Side-chain swaps in a nanobody against a bacterial PfkB domain protein

The nanobody covers a surface of a bacterial carbohydrate kinase PfkB domain-containing protein where a helix near the N-terminus meets several strands and their adjoining loops. This surface mixes aliphatic and aromatic side chains with glutamates. All structures and binding outcomes described here come from computation, not measurement.

Target sequence: MKKIETIEDMDKYGKKIIEMGAQNAIVSYGKKGSMFFSKDGHSYISEEIHVNEVVNSVACRDAMISGFIGTLARTSDTLEAYKVAVAAATATAEVLDLPTREEIEKIIPKVVINQFS

Starting nanobody: EVQLVESGGGTVQPGGSLRLSCEVSGTNIRIIRMGWDRQAPGKQRELVATIRNNNSINYADSVKGRFAISRDKDKNTVYLEMNNLKPEDTAVYYCDVFWYRVNGIPPRRSWGQGTQVTVSS

Structure prediction before any mutation:
């Protein structure tokens, strides 16, 4: 276990990753949630979106990373990139196949991100 | 675990007003965000309004200018004032909170049981 048992511990862990030199960090919690850290000194937390069943957590993580990197490259907006990353992971959890761009775009408005600290 | 107690729903004529409230309670909890969802028959549940612990507020486009969300920090209570109600506002409205237990379980999103709002003459 990565020594993370609470949201407060995850907040400290993610901020430490940034202090160690990372530009951005996404840290998962539970099956459907994550936190986002960047050099702005704040942490952000996504709310889980209700899905019936998560079939493949590895595919969800891969979709999140791809959505983040692709959006960051296109927009240079880290919070927008994180929002799209969450939507991509959620869309992947909802389908048996790979999600379409349209499926991801339908989820983007449902993504809720809050500043945590 | 949290308990959510909603009130204030009912039937009104078009153009009328209603005020919803939701009291949130639980042991050693922190509220990250409070809000309201609604679900009309045959439609997907949609987020209507949110208020974050930093007082940041968001509304669905369909209710901007007509609905107002607010909260009482001391009582962990969120309100939704709904004005100029229209038939398309007819739905079950759910209190919707994102919270965590201090030094405990990961953050969770919880919904209330829902309160019916019906707009018809």
């Amino acid at each position: 276990m990565k020594k993370i048992e609470t949201i407060e511990d995850m907040d400290k862990y993610g901020k430490k990753i940034i202090e160690m030199g990372a530009q951005n960090a996404i840290v998962s919690y539970g099956k459907k949630g994550s936190m986002f850290f960047s050099k702005d000194g704040h942490s952000y937390i996504s709310e889980e979106i209700h899905v019936n069943e998560v079939v493949n957590s590895v595919a969800c993580r891969d979709a999140m990373i791809s959505g983040f990197i692709g959006t960051l490259a296109r927009t240079s907006d880290t919070l927008e990139a994180y929002k799209v990353a969450v939507a991509a992971a959620t869309a992947t959890a909802e389908v048996l196949d790979l999600p379409t761009r349209e499926e991801i775009e339908k989820i983007i408005p449902k993504v809720v991100i809050n500043q945590f600290s | 675990e949290v308990q959510l107690v909603e009130s204030g729903g009912g039937t009104v004529q078009p153009g009328g007003s209603l005020r919803l409230s939701c009291e949130v309670s639980g042991t050693n909890i922190r509220i990250i965000r409070m809000g309201w969802d609604r679900q009309a028959p045959g439609k997907q549940r949609e987020l209507v309004a949110t208020i974050r612990n930093n007082n940041s507020i968001n509304y669905a486009d369909s209710v901007k200018g007509r609905f107002a969300i607010s909260r009482d920090k001391d009582k962990n209570t969120v309100y939704l004032e709904m004005n100029n109600l229209k038939p398309e506002d007819t739905a079950v409205y759910y209190c919707d909170v994102f919270w965590y237990r201090v030094n405990g379980i990961p953050p969770r999103r919880s919904w209330g049981q829902g309160t019916q709002v019906t707009v018809s003459s």

Numbering runs sequentially along each chain, with no antibody scheme. At the start, the binder's Ile32, Phe98, Tyr100, Pro106 and Pro107 pack against a patch made up largely of target Ile7, Tyr29, Ile45 and Phe116. Binder Arg33 and Arg109 form salt bridges with target Glu47, and binder Arg52 hydrogen bonds to target Asn114. Every swap is in the binder. Each variant is built on and compared with the reference, the best design so far, which is initially the starting nanobody.

F98L comes out behind in the prediction. In the reference, this CDR3 phenylalanine lies against target Ile45 and Glu47, whereas the variant cannot be placed reliably on the target. Leucine is also hydrophobic, so the size or flat face of the ring probably matters.

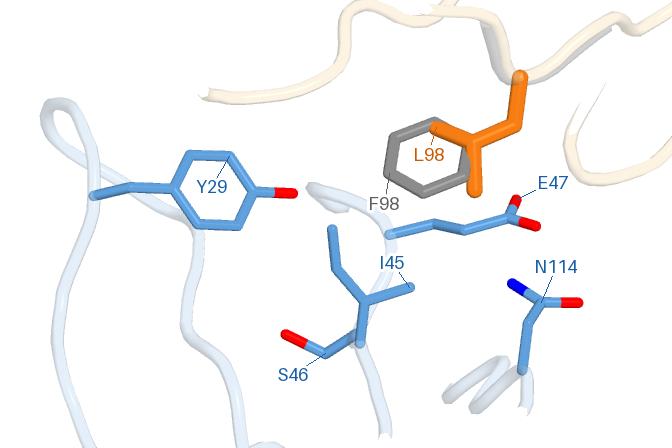
F98L, laid onto the reference pose near target Ile45 and Glu47, with the old side chain gray, the new one orange and target residues blue. Here and below, any dashes link polar atoms that lie close in one sampled model; the text counts only contacts that most of the models share.

With N28S/S56D/Y100F/V102P, predicted binding is reduced and the pose becomes uncertain. Of the replaced residues, only Tyr100 in CDR3 makes substantial contact, against target Ile7, Glu8 and Phe116. Losing its hydroxyl beside a glutamate could be costly, but so could the stiffening of the loop by a proline at 102.

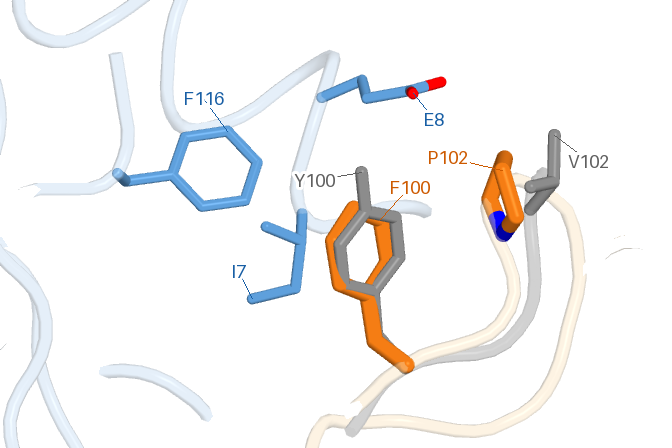
Y100F and V102P with target Ile7, Glu8 and Phe116.

F98R/Y100L is predicted to be very harmful. Both aromatic rings that CDR3 presses against the target are removed, and no dependable pose emerges. Arginine might in principle pair with target Glu47, but it also brings charge next to Ile45, while leucine offers less surface than tyrosine.

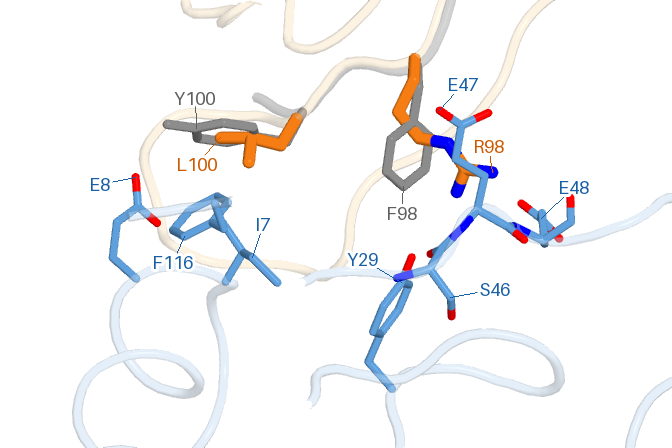
F98R and Y100L, laid onto the reference pose, with target Ile7, Glu8, Tyr29, Glu47 and Phe116.

N103I falls far behind in the prediction. The CDR3 asparagine only grazes target Thr6 and Glu8, so its contacts do not explain why the variant lacks a convincing pose. Asparagine tolerates turn geometries that β-branched isoleucine resists, which suggests an effect on loop shape.

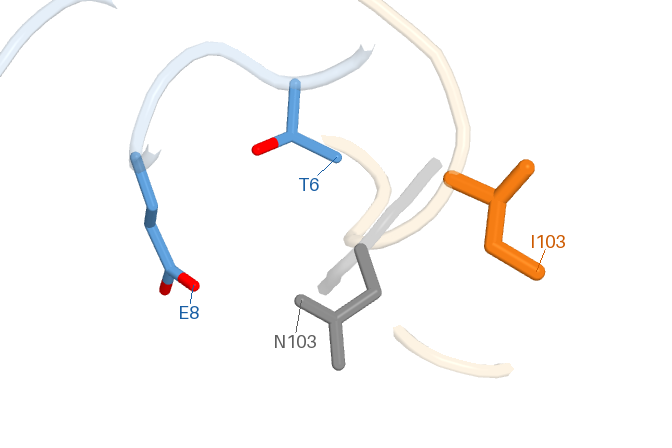
N103I with target Thr6 and Glu8.

For I32V/F98M/N103R/R108S, predicted binding is sharply reduced, and the placement is unreliable. Valine shortens the CDR1 isoleucine that rests on target Ile45, Asn114 and Phe116, and methionine replaces a rigid ring with a flexible chain. Positions 103 and 108 are peripheral, but because a swap at 103 can matter on its own, the loss cannot be assigned to packing alone.

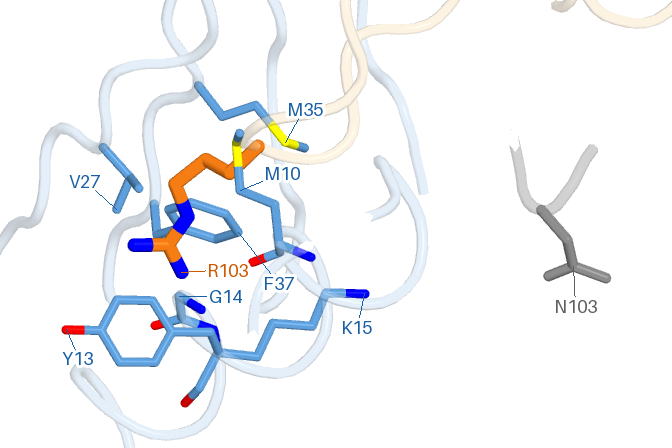
N103R, laid onto the reference pose, with target residues including Met10, Tyr13, Val27 and Phe37.

I32L/F98L/P106S/R108H is predicted to be harmful and yields no trustworthy pose. It reshapes the side chain at 32, removes the proline lying against target Tyr29 and alters an arginine that skims target Glu48. It also includes F98L, which is unfavorable alone, so it reveals little about the other swaps.

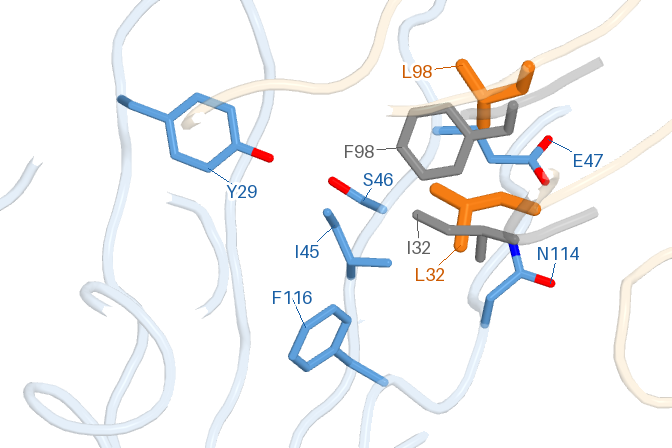
F98L and I32L with target Tyr29, Ile45, Glu47, Asn114 and Phe116.

I32V/R33T/P107K/R108P comes out far behind in the prediction, with its position on the target unresolved. Threonine cannot reproduce the salt bridge from CDR1 Arg33 to target Glu47. Lysine puts a charge where Pro107 nestles against target Ile7, Tyr29 and Ile45. Either could be damaging, as could the shorter side chain at 32 or the new proline at 108.

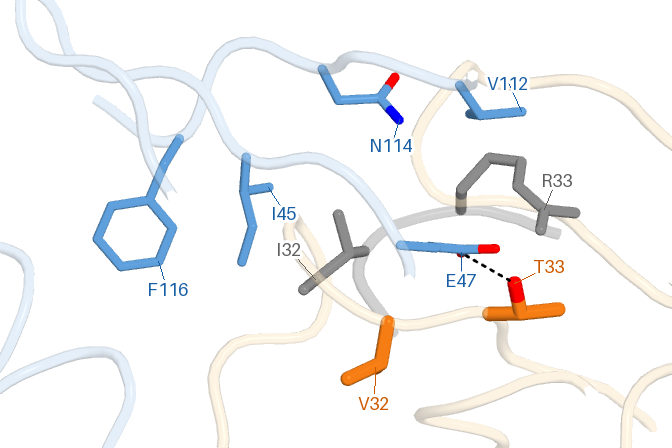
I32V and R33T with target Ile45, Glu47, Asn114 and Phe116.

P106Q improves predicted binding. The proline packs against target Tyr29, whereas the glutamine only brushes Tyr29, Gly30, Lys31 and Glu48. The gains appear elsewhere: binder Asn54 in CDR2 now contacts and hydrogen bonds to target Gln115, and binder Gly104 forms a main-chain hydrogen bond with target Ile7. Removing one of two consecutive prolines plausibly lets CDR3 settle more closely. This variant becomes the reference.

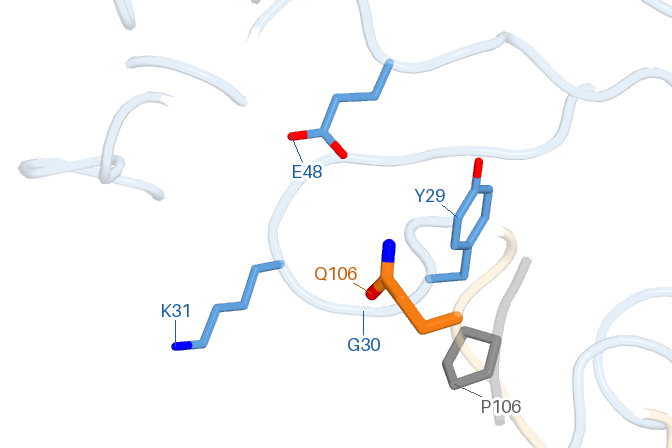
P106Q with target Tyr29, Gly30, Lys31 and Glu48.

I105L leaves predicted binding essentially unchanged. Both isomers rest on target Thr6, so moving the side-chain branch makes no evident difference in this version of CDR3. The reference keeps Ile105.

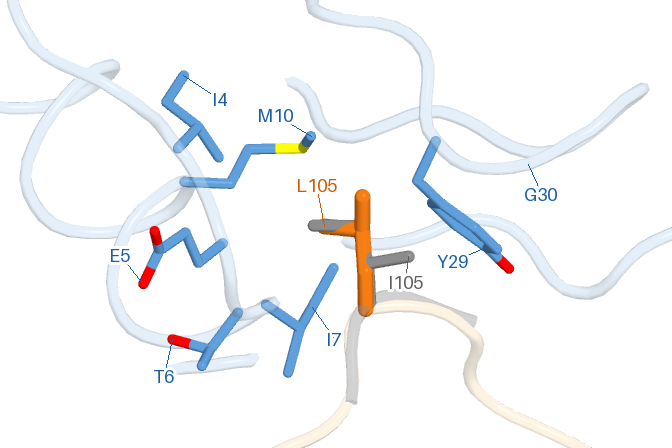
I105L with target Thr6 and nearby Ile7, Met10 and Tyr29.

Y100F/G104S is predicted to be strongly harmful, and the model gives no firm pose. In the current reference, Tyr100 hydrogen bonds to target Glu8 as well as packing there, and phenylalanine lacks the hydroxyl for this. Serine could in principle keep the main-chain bond from 104 to target Ile7. The missing hydroxyl is a plausible cause, though the swaps are not separated.

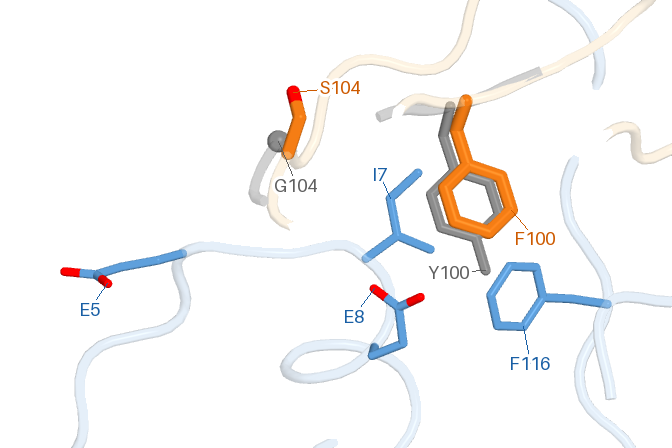
Y100F and G104S with target Glu5, Ile7, Glu8 and Phe116.

Predicted binding is reduced by R33K/I105Y. Lysine retains the salt bridge with target Glu47 but loses the packing that arginine makes on Glu47 and Asn114. Tyrosine trades the isoleucine's steady contact with target Thr6 for glancing ones with Glu5, Thr6, Ile7, Met10, Tyr29 and Gly30. Both positions appear to fit less snugly, even though the charge pair survives.

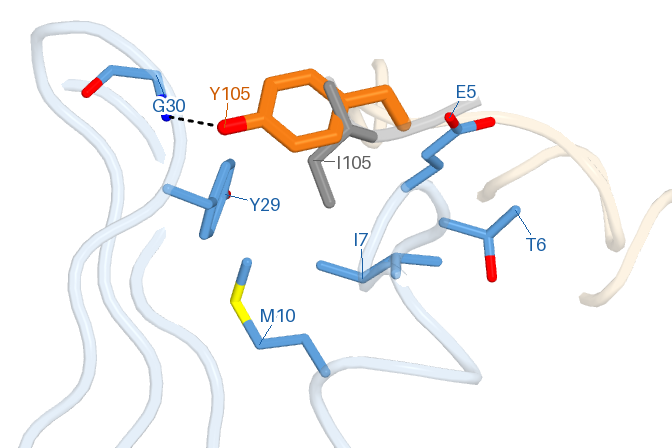
I105Y with target Glu5, Thr6, Ile7, Met10, Tyr29 and Gly30.

N28F/R101N/G104K/I105L comes out ahead in the prediction. Positions 28 and 101 make no lasting target contact before or after. Lys104 preserves the main-chain bond to target Ile7, so that bond does not require glycine. Leu105 extends the packing from target Thr6 to Ile7, Met10 and Tyr29. Since I105L alone is predicted to be harmless but no help, the accompanying swaps may position the leucine better or contribute independently. All four are carried into the new reference.

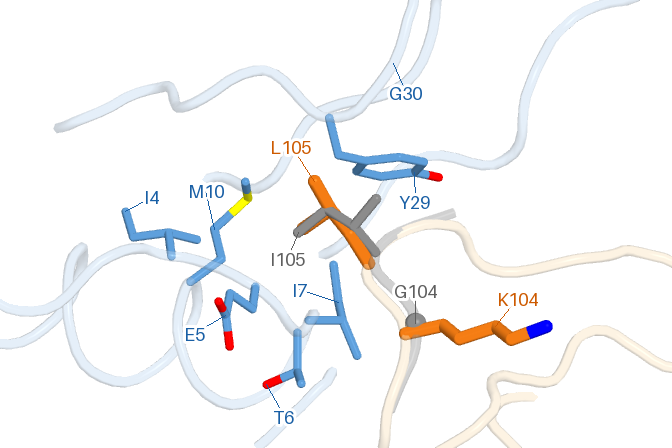
I105L and G104K with target Glu5, Thr6, Ile7, Met10 and Tyr29.

N53P/N58D is predicted to be helpful. Neither CDR2 position touches the target steadily in either design, so direct contacts do not account for the gain. Proline might steady the loop between binder Arg52 and Asn54, which both reach the target, but the aspartate could also contribute. The reference takes on both swaps.

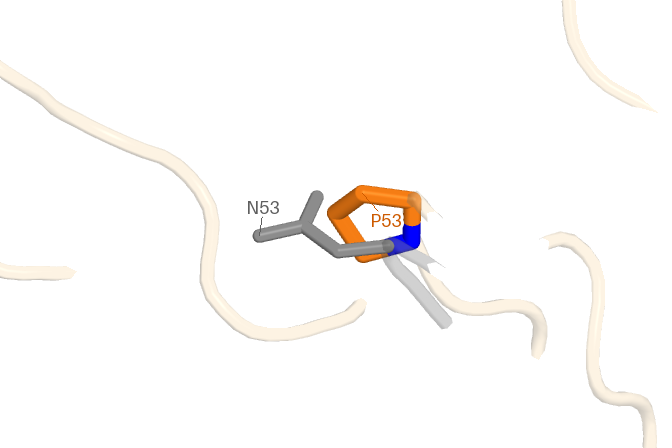
N53P, with no target residue close enough to be drawn.

With R33D/N54T/V102I/L105I, predicted binding is greatly reduced. Asp33 hydrogen bonds to target Asn114, but the salt bridge is gone and a negative charge now sits near target Glu47. Thr54 loses the hydrogen bond to target Gln115. Ile105 keeps contact with target Thr6 and Met10 but gives up the packing on Ile7 and the main-chain bond to Glu5 that Leu105 makes in the current reference. Position 102 remains marginal. Binder Ile32 also slips off target Phe116, and binder Arg52 loses its bond to Asn114, suggesting a broad loosening of the interface.

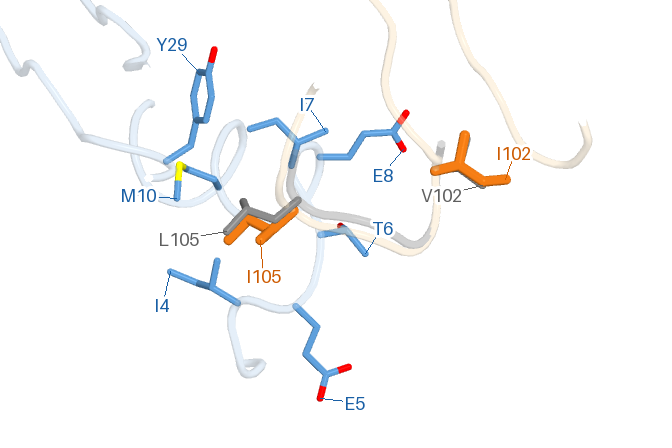
L105I and V102I with target Glu5, Thr6, Ile7, Glu8 and Met10.

R30I/I32V/Y100W/R109Y lands far behind in the prediction and has no well-defined pose. The two arginines only skim target Glu8 and Glu47, respectively, in the current reference. Ile32 and Tyr100 both pack against target Phe116. Shrinking one while enlarging the other may spoil that fit, and tryptophan cannot put a hydroxyl beside target Glu8.

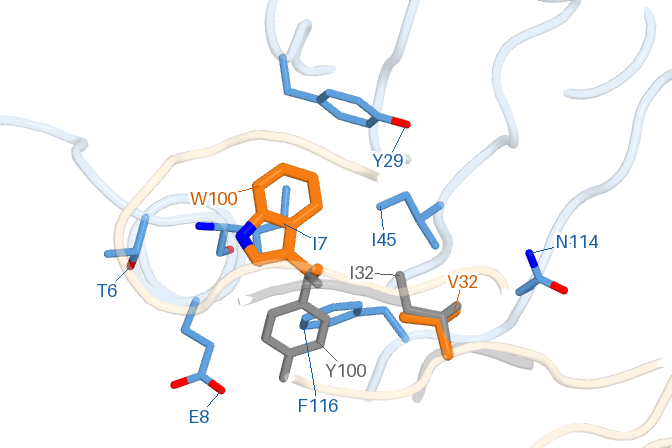
Y100W and I32V, laid onto the reference pose, with target Ile7, Glu8, Ile45, Asn114 and Phe116.

R33G/L105F is predicted to be severely harmful, leaving the binding geometry in doubt. Glycine removes the side chain that pairs with target Glu47 and leans on Asn114. Phenylalanine may be too bulky for the leucine's place among target Thr6, Ile7 and Met10. The two effects cannot be told apart.

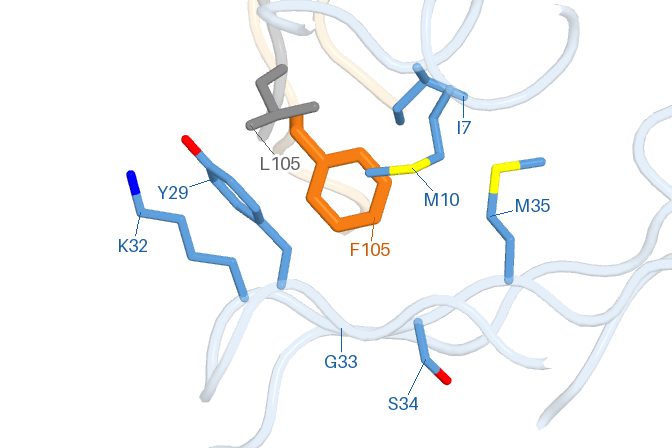
L105F with target residues including Ile7, Met10, Tyr29 and Met35.

L105H/P107I also reduces predicted binding markedly, and no credible pose is found. Histidine brings a polar ring to the leucine's largely nonpolar site. Isoleucine keeps position 107 hydrophobic but lacks the compact, constrained ring that fits against target Ile7, Tyr29 and Ile45. Either swap could unseat this part of CDR3.

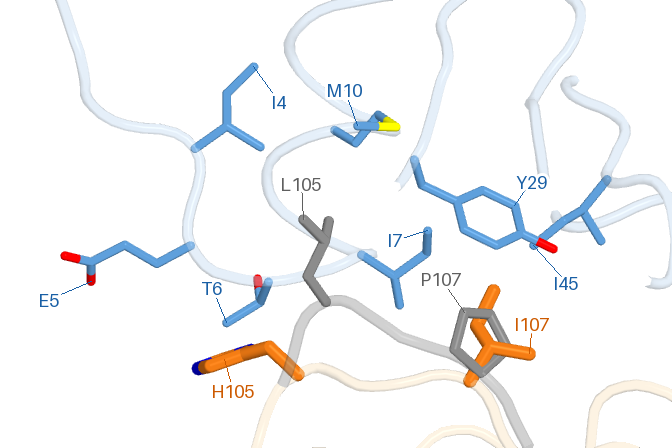
L105H and P107I, laid onto the reference pose, with target Thr6, Ile7, Met10, Tyr29 and Ile45.

The best design overall is the reference established by N53P/N58D, which carries N28F/N53P/N58D/R101N/G104K/I105L/P106Q relative to the start. It comes out far ahead of the starting nanobody in the prediction, although confidence in its modelled interface is only moderate.

Final nanobody: EVQLVESGGGTVQPGGSLRLSCEVSGTFIRIIRMGWDRQAPGKQRELVATIRPNNSIDYADSVKGRFAISRDKDKNTVYLEMNNLKPEDTAVYYCDVFWYNVNKLQPRRSWGQGTQVTVSS

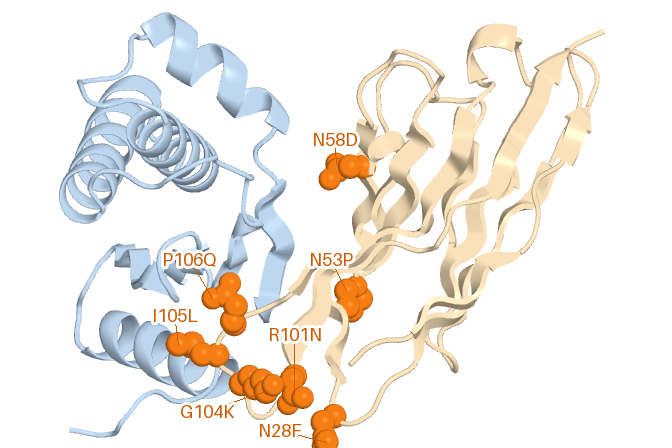
The whole final complex, with the target pale blue, the binder pale orange and the side chains that differ from the start as orange spheres.

For this target, the predictions favor close nonpolar packing on Ile7, Tyr29, Ile45 and Phe116. The binder supplies it through isoleucine at 32, aromatic rings at 98 and 100, and proline at 107, with leucine at 105 extending the contact to target Thr6 and Met10. Polar partners complete the interface: binder Arg33 for target Glu47, Tyr100 for target Glu8, Arg52 for target Asn114 and the Ile113 backbone, and Asn54 for target Gln115. The predictions also favor a CDR3 whose main chain at 104 and 105 can bond to target Ile7 and Glu5, with glutamine in place of proline at 106.

The swaps most clearly disfavored are leucine at 98 and isoleucine at 103, each unfavorable alone. The predictions also discourage replacing Ile32, Arg33, Tyr100 or Pro107, or putting a ring at 105, although that evidence comes only from combined swaps.